# Mutating a nanobody against a GreA/GreB family factor

The surface this nanobody covered was a mix of strands, loops and short helical stretches, with hydrophobic side chains alongside polar and charged ones. It belonged to a GreA/GreB family transcription elongation factor from Prosthecobacter. Nothing here was measured: structures and binding outcomes alike were computational predictions.

Target sequence: MSKIHYYDRIRLRPLHTTESSEEDDLCIQIVYPQEADAVAGRISSEAPVGQAALHRKEGETITFNAQGQRMRMRIISIEKHGVTA

Starting nanobody: QVQLQESGGGLVQAGGSLRLSCAASERPIVFYPIGWFRQGPGKEREFAAAIFWLVDKIYYADSVKGRFTISRDNDKNTVYLQMNSLKPDDTAVYYCAAQRRFQEGSSNIEEAFLYWGQGTQVTVSS

The two are predicted to dock like this:
Amino acid sequence: MSKIHYYDRIRLRPLHTTESSEEDDLCIQIVYPQEADAVAGRISSEAPVGQAALHRKEGETITFNAQGQRMRMRIISIEKHGVTA
Amino acid sequence: QVQLQESGGGLVQAGGSLRLSCAASERPIVFYPIGWFRQGPGKEREFAAAIFWLVDKIYYADSVKGRFTISRDNDKNTVYLQMNSLKPDDTAVYYCAAQRRFQEGSSNIEEAFLYWGQGTQVTVSS
Repeated sequence: MSKIHYYDRIRLRPLHTTESSEEDDLCIQIVYPQEADAVAGRISSEAPVGQAALHRKEGETITFNAQGQRMRMRIISIEKHGVTA
Repeated sequence: QVQLQESGGGLVQAGGSLRLSCAASERPIVFYPIGWFRQGPGKEREFAAAIFWLVDKIYYADSVKGRFTISRDNDKNTVYLQMNSLKPDDTAVYYCAAQRRFQEGSSNIEEAFLYWGQGTQVTVSS
């Protein structure tokens, strides 16, 4: 299993006490800070979610704080840069 | 799936203020980027403001910068749009919307948002 690197696209599933649903999944691409564009889902490696996800593997749970809220998410899938059909 | 309901619209004189609310249900709003969009008479729907809390970013359209402020209250599962120094050109139906997934290659901010409220009317008289 490869680790998340820059420009990989990742699918994250929020974890909470009620049923999880793929409808809640977040899809982002980890990029360098100067390339960030949150509208397009291009997320800085320095943002909390980017820091937590970088170098992690599929199936791992990440935890981070964003605006005073503790977040837990599972890495559902990683799409490696340059391998998408 | 997240459901959104706007409130707080109404009639106000130019120079006045209004605060719009976007109450979310079924899902915690903290998981979603939230945007406000508006559609004026005879115009296409346009972006006004958005909050992307996972990356601590707030965006405003140039036409509302300095006058509108987006904020949230997680305990009430609600996002707000504070609108100050209102002008007749701000007359529109205001929609809140939630993003679940970004759309690859899309630079159109409206296409990034999938879940929409029904809208609330804001009318600014001269």

Numbering runs sequentially along each chain rather than following an antibody scheme. Each design was made from the best design so far and compared with it.

## Design 1: V30→K

Variant V30→K gave about the same predicted affinity as the starting nanobody. In CDR1, valine had only grazed target Q69 and M71, and lysine just brushed Q69. The charge found no partner, which may be why it made little difference. The mutation was not kept.

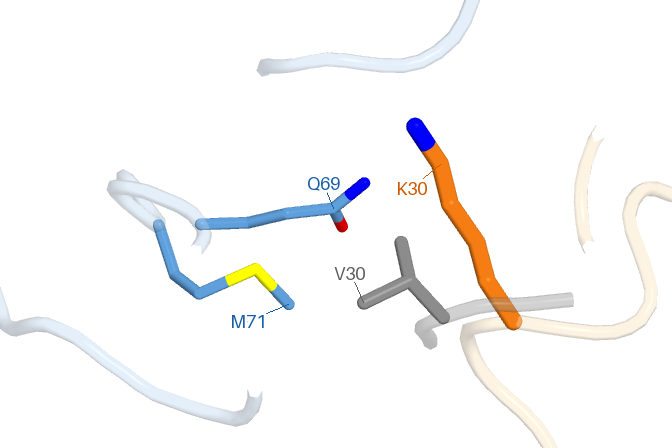
V30→K near target Q69 and M71, with the old side chain gray, the new one orange and target residues blue. Only one of the repeated predictions is pictured each time, with dashes for its possible hydrogen bonds; some don't hold up in repeat predictions, and the text doesn't count them.

## Design 2: R100→M

With R100→M, predicted binding was essentially unaffected. This CDR3 arginine had made only glancing contact with target E23, and methionine was similarly marginal against C27. Neither side chain appeared to contribute much, and arginine stayed.

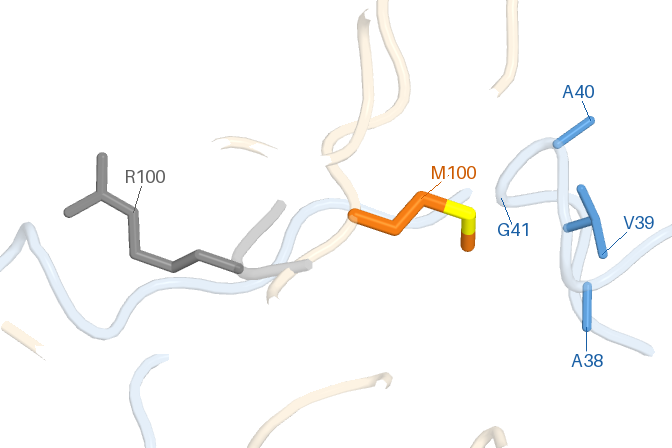
R100→M near target A38, V39, A40 and G41, with the old binder laid onto the new pose.

## Design 3: L54→M

L54→M in the binder was predicted to be on par with the best design so far. In CDR2, leucine had rested against target L26, F64 and M71, while methionine kept L26 and F64 and traded M71 for V49 and M73. Binder Y59 also reached target V39, and binder F102 reached I43. This hydrophobic patch seemed to accept either flexible, nonpolar side chain, and leucine was retained.

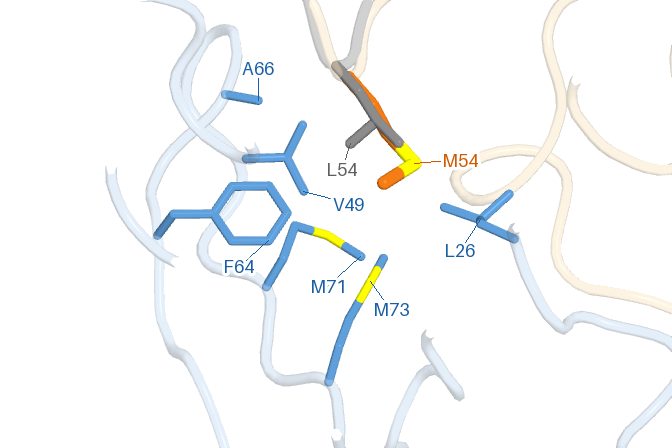
L54→M among target L26, V49, F64, A66, M71 and M73.

## Design 4: R27→H + F52→Y

Variant R27→H + F52→Y came out level in predicted affinity. In CDR1, histidine gave up arginine's salt bridge to target D24 and hardly reached that residue. In CDR2, tyrosine lay against target A38 and V39 just as phenylalanine had. Unless the mutations offset each other, the salt bridge was dispensable. Neither was carried forward.

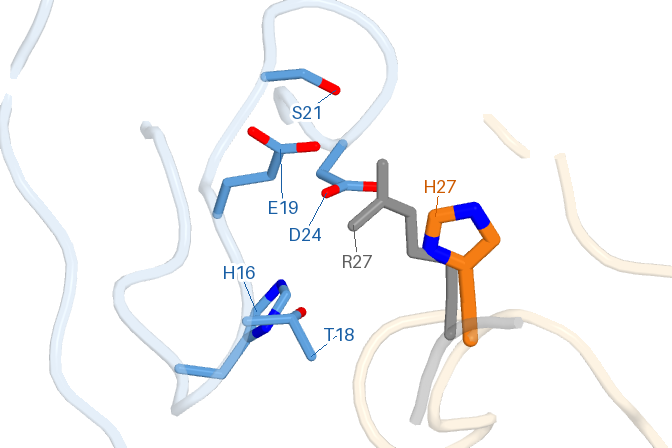
R27→H near target H16, T18, E19, S21 and D24.

## Design 5: I109→R

With I109→R, predicted binding suffered. The CDR3 isoleucine had leaned on target V39, in a short helix. The variant could not be placed reliably on the target, so its contacts were unknown, but a charged group would plausibly be a poor cover for valine. The mutation was dropped.

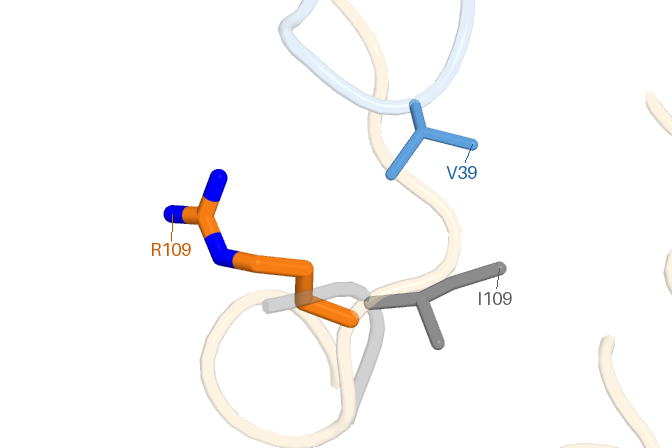
I109→R beside target V39, with the variant laid onto the earlier design's pose.

## Design 6: Y32→H + F52→L

Y32→H + F52→L was predicted to make a poorer binder than the best design so far. Binder Y32, in CDR1, had only skimmed target D24, whereas binder F52 had covered A38 and V39. No trustworthy binding arrangement emerged for the variant. Losing the ring at 52 was one possible cause, though the histidine could also have been responsible. Both were discarded.

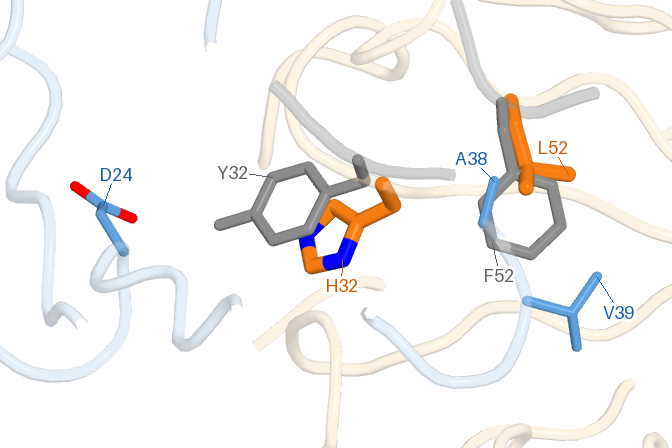
Y32→H + F52→L with target D24, A38 and V39.

## Design 7: F31→H

Variant F31→H left predicted affinity about where it was. Histidine preserved this CDR1 position's packing against target P14, H16 and M71 and added a hydrogen bond to H16, while binder W53 picked up target M71. A smaller, more polar ring could apparently do the same job. The starting nanobody remained the best design so far.

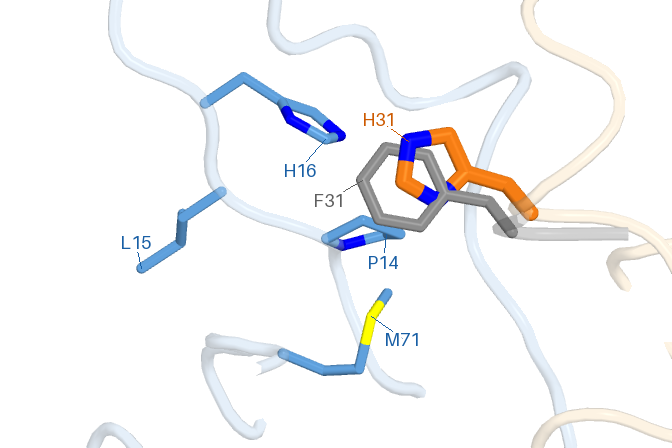
F31→H against target P14, L15, H16 and M71.

## Design 8: F31→Y + W53→P

With F31→Y + W53→P, predicted binding improved. Tyrosine kept phenylalanine's contacts with target P14, H16 and M71, extended to M73, and hydrogen-bonded to the backbone of target R72, in a strand. In CDR2, proline sat against target Q67 as tryptophan had.

Their neighbours engaged too. Binder Y32 gained a hydrogen bond to the target's D24 backbone and packing against L26, and binder L54 formed a backbone-to-backbone hydrogen bond with target V49. The new hydroxyl may have anchored CDR1 while proline restrained CDR2, but their shares could not be separated. Both were carried forward.

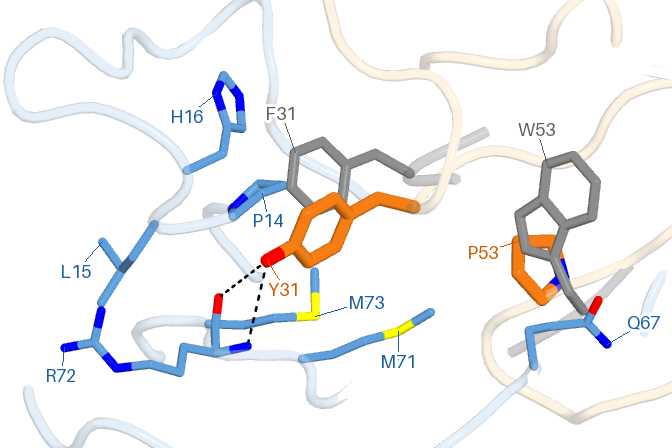
F31→Y + W53→P with target P14, H16, Q67, M71, R72 and M73.

## Design 9: Y31→R

Y31→R was expected to bind less well than the best design so far. Arginine hydrogen-bonded to target H16 but gave up tyrosine's packing on P14, H16, M71 and M73 and its bond to the target's R72 backbone. Binder V30 also lost target Q69, and binder L54 lost its bond to V49.

New contacts from binder Q1, R27 and D56 to target E23, S21 and Q67, respectively, did not compensate. Together with the histidine result, this suggested that the site preferred a ring. Tyrosine stayed.

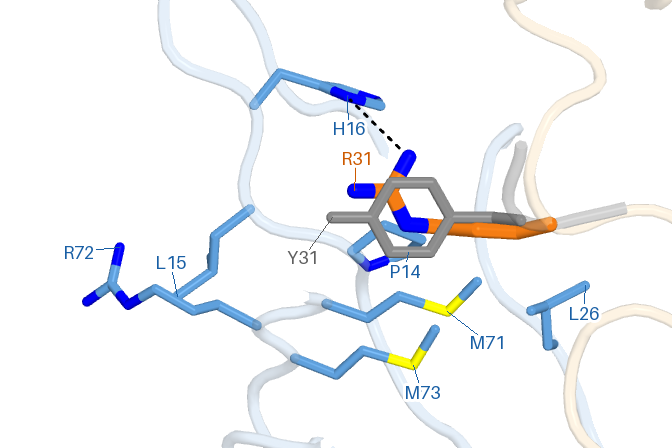
Y31→R among target P14, H16, L26, M71, R72 and M73.

## Design 10: Q99→R

Variant Q99→R brought no real change in predicted affinity. The CDR3 glutamine had scarcely met target L26, whereas arginine hydrogen-bonded to the backbone of V39, and binder F102 gained packing against target I28. The contacts alone did not explain the lack of benefit, and the mutation was left behind.

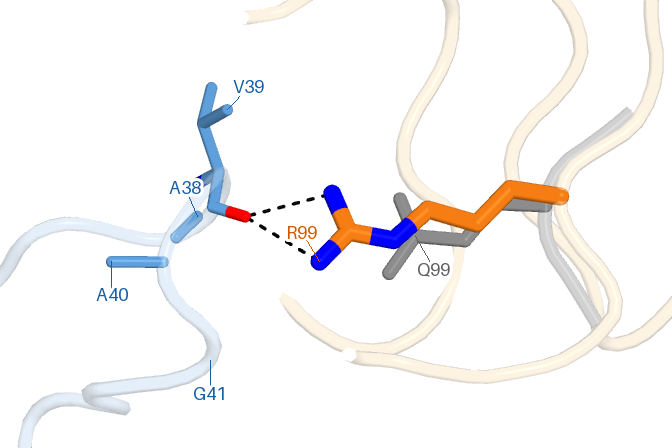
Q99→R near target A38, V39, A40 and G41.

## Design 11: R100→Q

As for R100→Q, computed binding held steady. In the best design so far, binder R100 formed a salt bridge with target D24, which glutamine replaced with a faint touch on L26. Surface salt bridges often earn little because water solvates the separated charges well, and that may have applied here. Arginine was retained.

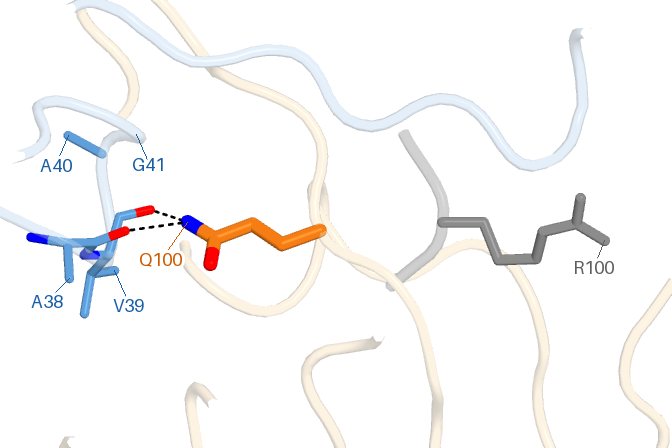
R100→Q near target A38, V39, A40 and G41, with the old binder superimposed on the new pose.

## Design 12: I109→W

I109→W was predicted to make a better binder than the best design so far. Tryptophan rested on target V39, as isoleucine had. Elsewhere, binder Y32 gained packing against target D24 and binder F102 against I28, while binder L54 lost L26. A broad indole ring probably covered the valine more fully, a reading consistent with the poor result for charged arginine here. W109 was carried forward with Y31 and P53.

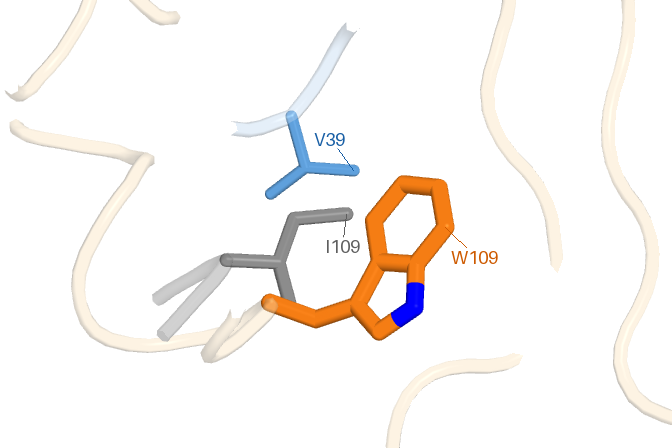
I109→W beside target V39.

## Design 13: F52→Y + L54→F

Variant F52→Y + L54→F lost predicted affinity. Tyrosine still covered target A38 and V39. Phenylalanine at 54 kept target V49 and F64 and the backbone bond to V49, but exchanged M73 for L26. Binder Y59 gained packing on target A38, and binder S106 a backbone bond with A40.

Meanwhile, binder Y31 lost its hold on target M71, M73 and the R72 backbone. Since F52→Y had been tolerated in design 4, the likelier cause was the rigid ring at 54 disturbing Y31, although neither mutation was tested alone. Both were dropped.

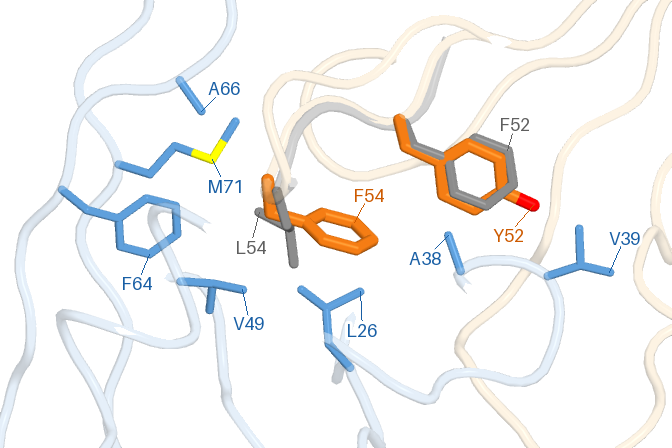
F52→Y + L54→F with target L26, A38, V39, V49, F64 and M71.

## Design 14: K57→H

With K57→H, modelled binding was much the same. Lysine and histidine each only brushed target Q67, so this CDR2 position seemed too peripheral for the swap to matter. Lysine stayed.

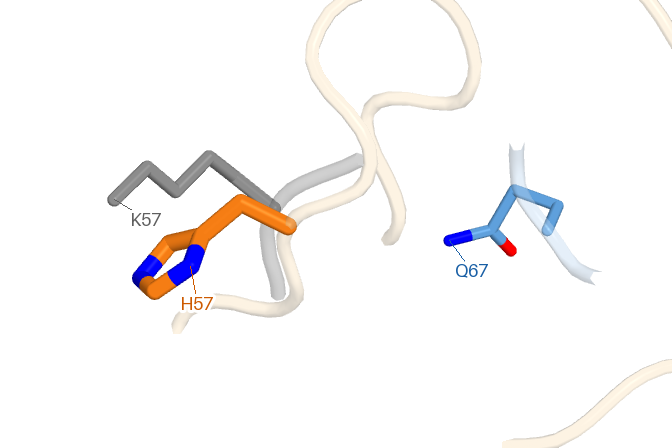
K57→H near target Q67.

## Design 15: V55→M + E104→D

V55→M + E104→D was predicted to roughly match the best design so far. In CDR2, methionine kept valine's contacts with target I43 and A47 and added A38, which binder Y59 also reached. In CDR3, the shorter aspartate lost glutamate's packing and salt bridge with target R9 and found no stable replacement. A gain may have cancelled a loss, or neither mattered much. Neither was kept.

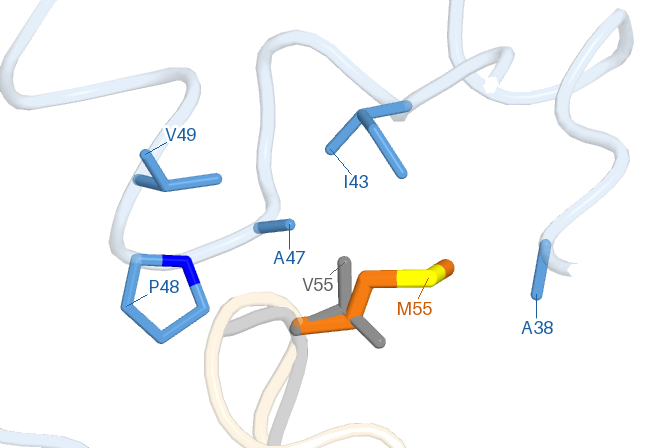
V55→M among target A38, I43, A47, P48 and V49.

## Design 16: F52→R

Variant F52→R caused a large loss of predicted affinity. Phenylalanine had lain across target A38 and V39, and with arginine the complex could not be modelled with confidence. Those small, nonpolar side chains offer nothing to balance a positive charge, so the mutation probably removed useful packing and added a desolvation cost. It was rejected.

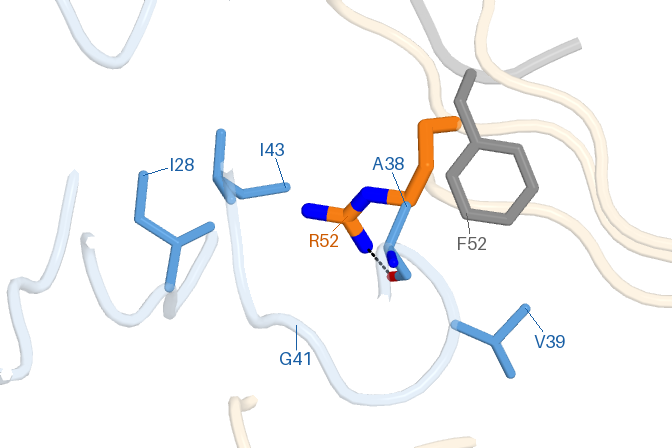
F52→R near target I28, A38, V39, G41 and I43.

## Design 17: R100→Y + W109→Y

With R100→Y + W109→Y, predicted binding weakened. Binder R100 had been hydrogen-bonded to the backbone of target E23, whereas tyrosine only skirted E23 through L26. Tyrosine at 109 stayed on target V39, and binder L54 and framework R72 gained packing on target L26 and Q67, respectively. Earlier tolerance at 100 pointed toward the smaller, more polar ring at 109, but a cost from Y100 could not be excluded. Both were discarded.

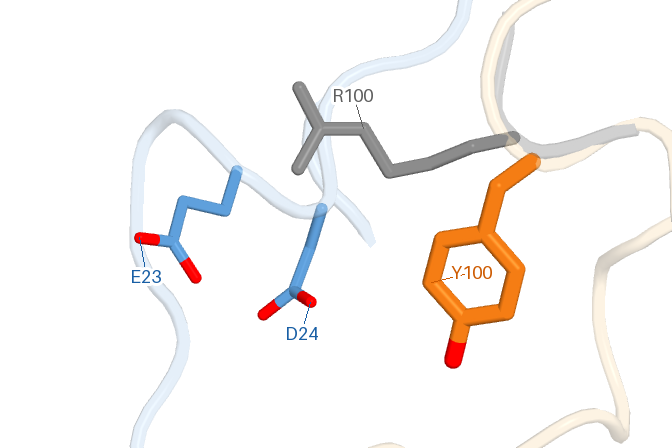
R100→Y beside target E23 and D24.

## Design 18: V30→S

V30→S was expected to bind better than the best design so far. Valine had by now been resting against target Q69, while serine made only light contact with H16, Q69 and M71. Binder R27 gained packing on target E23, and binder L54 regained L26.

Serine's own contacts did not explain the improvement. A small polar residue may have let CDR1 settle in a way the long lysine of design 1 had not, though that was tested in a different background. S30 was carried forward.

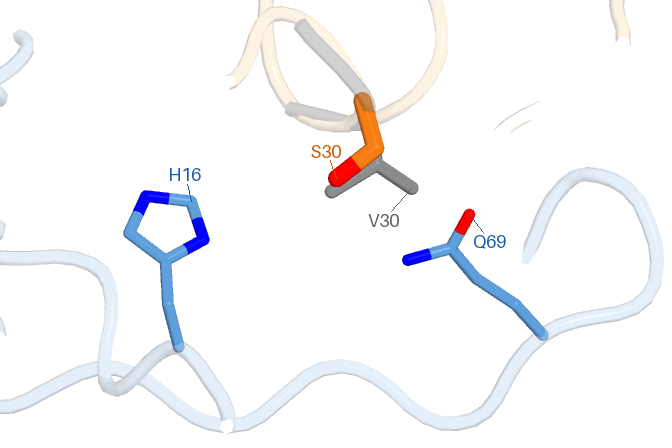
V30→S near target H16 and Q69.

## Design 19: L54→I

Variant L54→I was about even in predicted affinity. Isoleucine kept target L26, V49 and F64 and the backbone bond to V49, but lost M71 and M73. Binder Y32 gained a hydrogen bond to target D24, and binder R100 bonded to the C27 backbone and packed against G41, while binder Q99 lost a bond to the V39 backbone. As with methionine, another aliphatic side chain seemed acceptable. Leucine was retained.

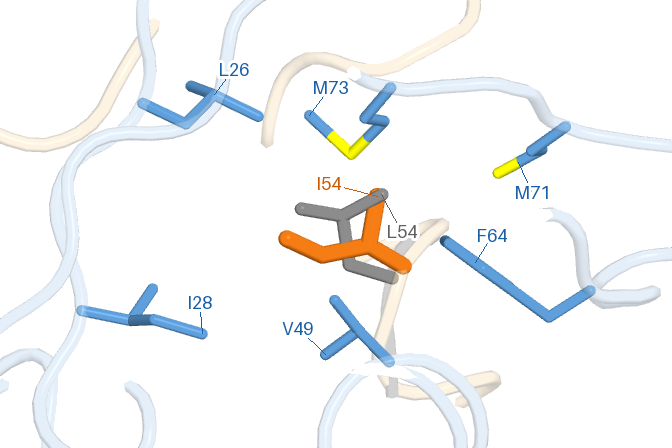
L54→I among target L26, I28, V49, F64, M71 and M73.

## The final design and what the target wants

The overall best was design 18, carrying V30→S + F31→Y + W53→P + I109→W. Its predicted binding was far better than the starting nanobody's, and its interface was modelled with confidence.

Final sequence: QVQLQESGGGLVQAGGSLRLSCAASERPISYYPIGWFRQGPGKEREFAAAIFPLVDKIYYADSVKGRFTISRDNDKNTVYLQMNSLKPDDTAVYYCAAQRRFQEGSSNWEEAFLYWGQGTQVTVSS

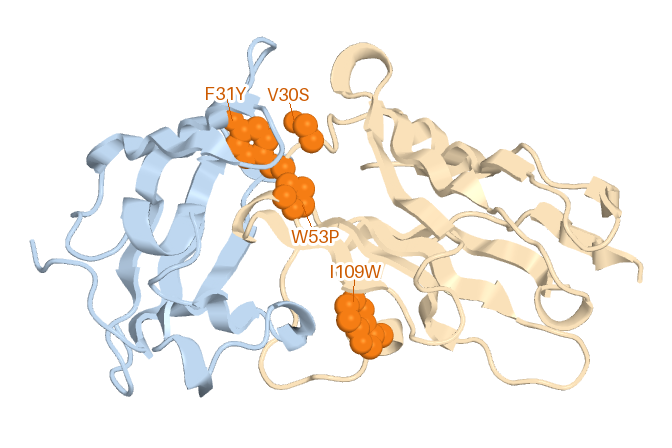
The whole final complex, with the target pale blue, the binder pale orange and side chains that differ from the start as orange spheres.

The predictions favored nonpolar coverage of two target regions. On the helix bearing target A38 and V39, they favored an aromatic ring at binder 52 and tryptophan at 109. Around target L26, V49, F64, M71 and M73, they favored an aliphatic residue at binder 54, with leucine, isoleucine and methionine comparable. Beside it, they favored tyrosine at 31, bonded to the target's R72 backbone, in combination with proline at 53, and a small serine at 30.

Binder Y32, V55, D56 and F102 also carried the final interface, against target D24, I43, Q67 and I28 respectively, though none was mutated alone. Salt bridges from binder 27, 100 and 104 looked less important, since designs lacking them held their predicted affinity.

The predictions argued against arginine at binder 31, 109 and especially 52. Less certainly, because these came in pairs, they also disfavored leucine at 52 with histidine at 32, phenylalanine at 54 with tyrosine at 52, and tyrosines at 100 and 109.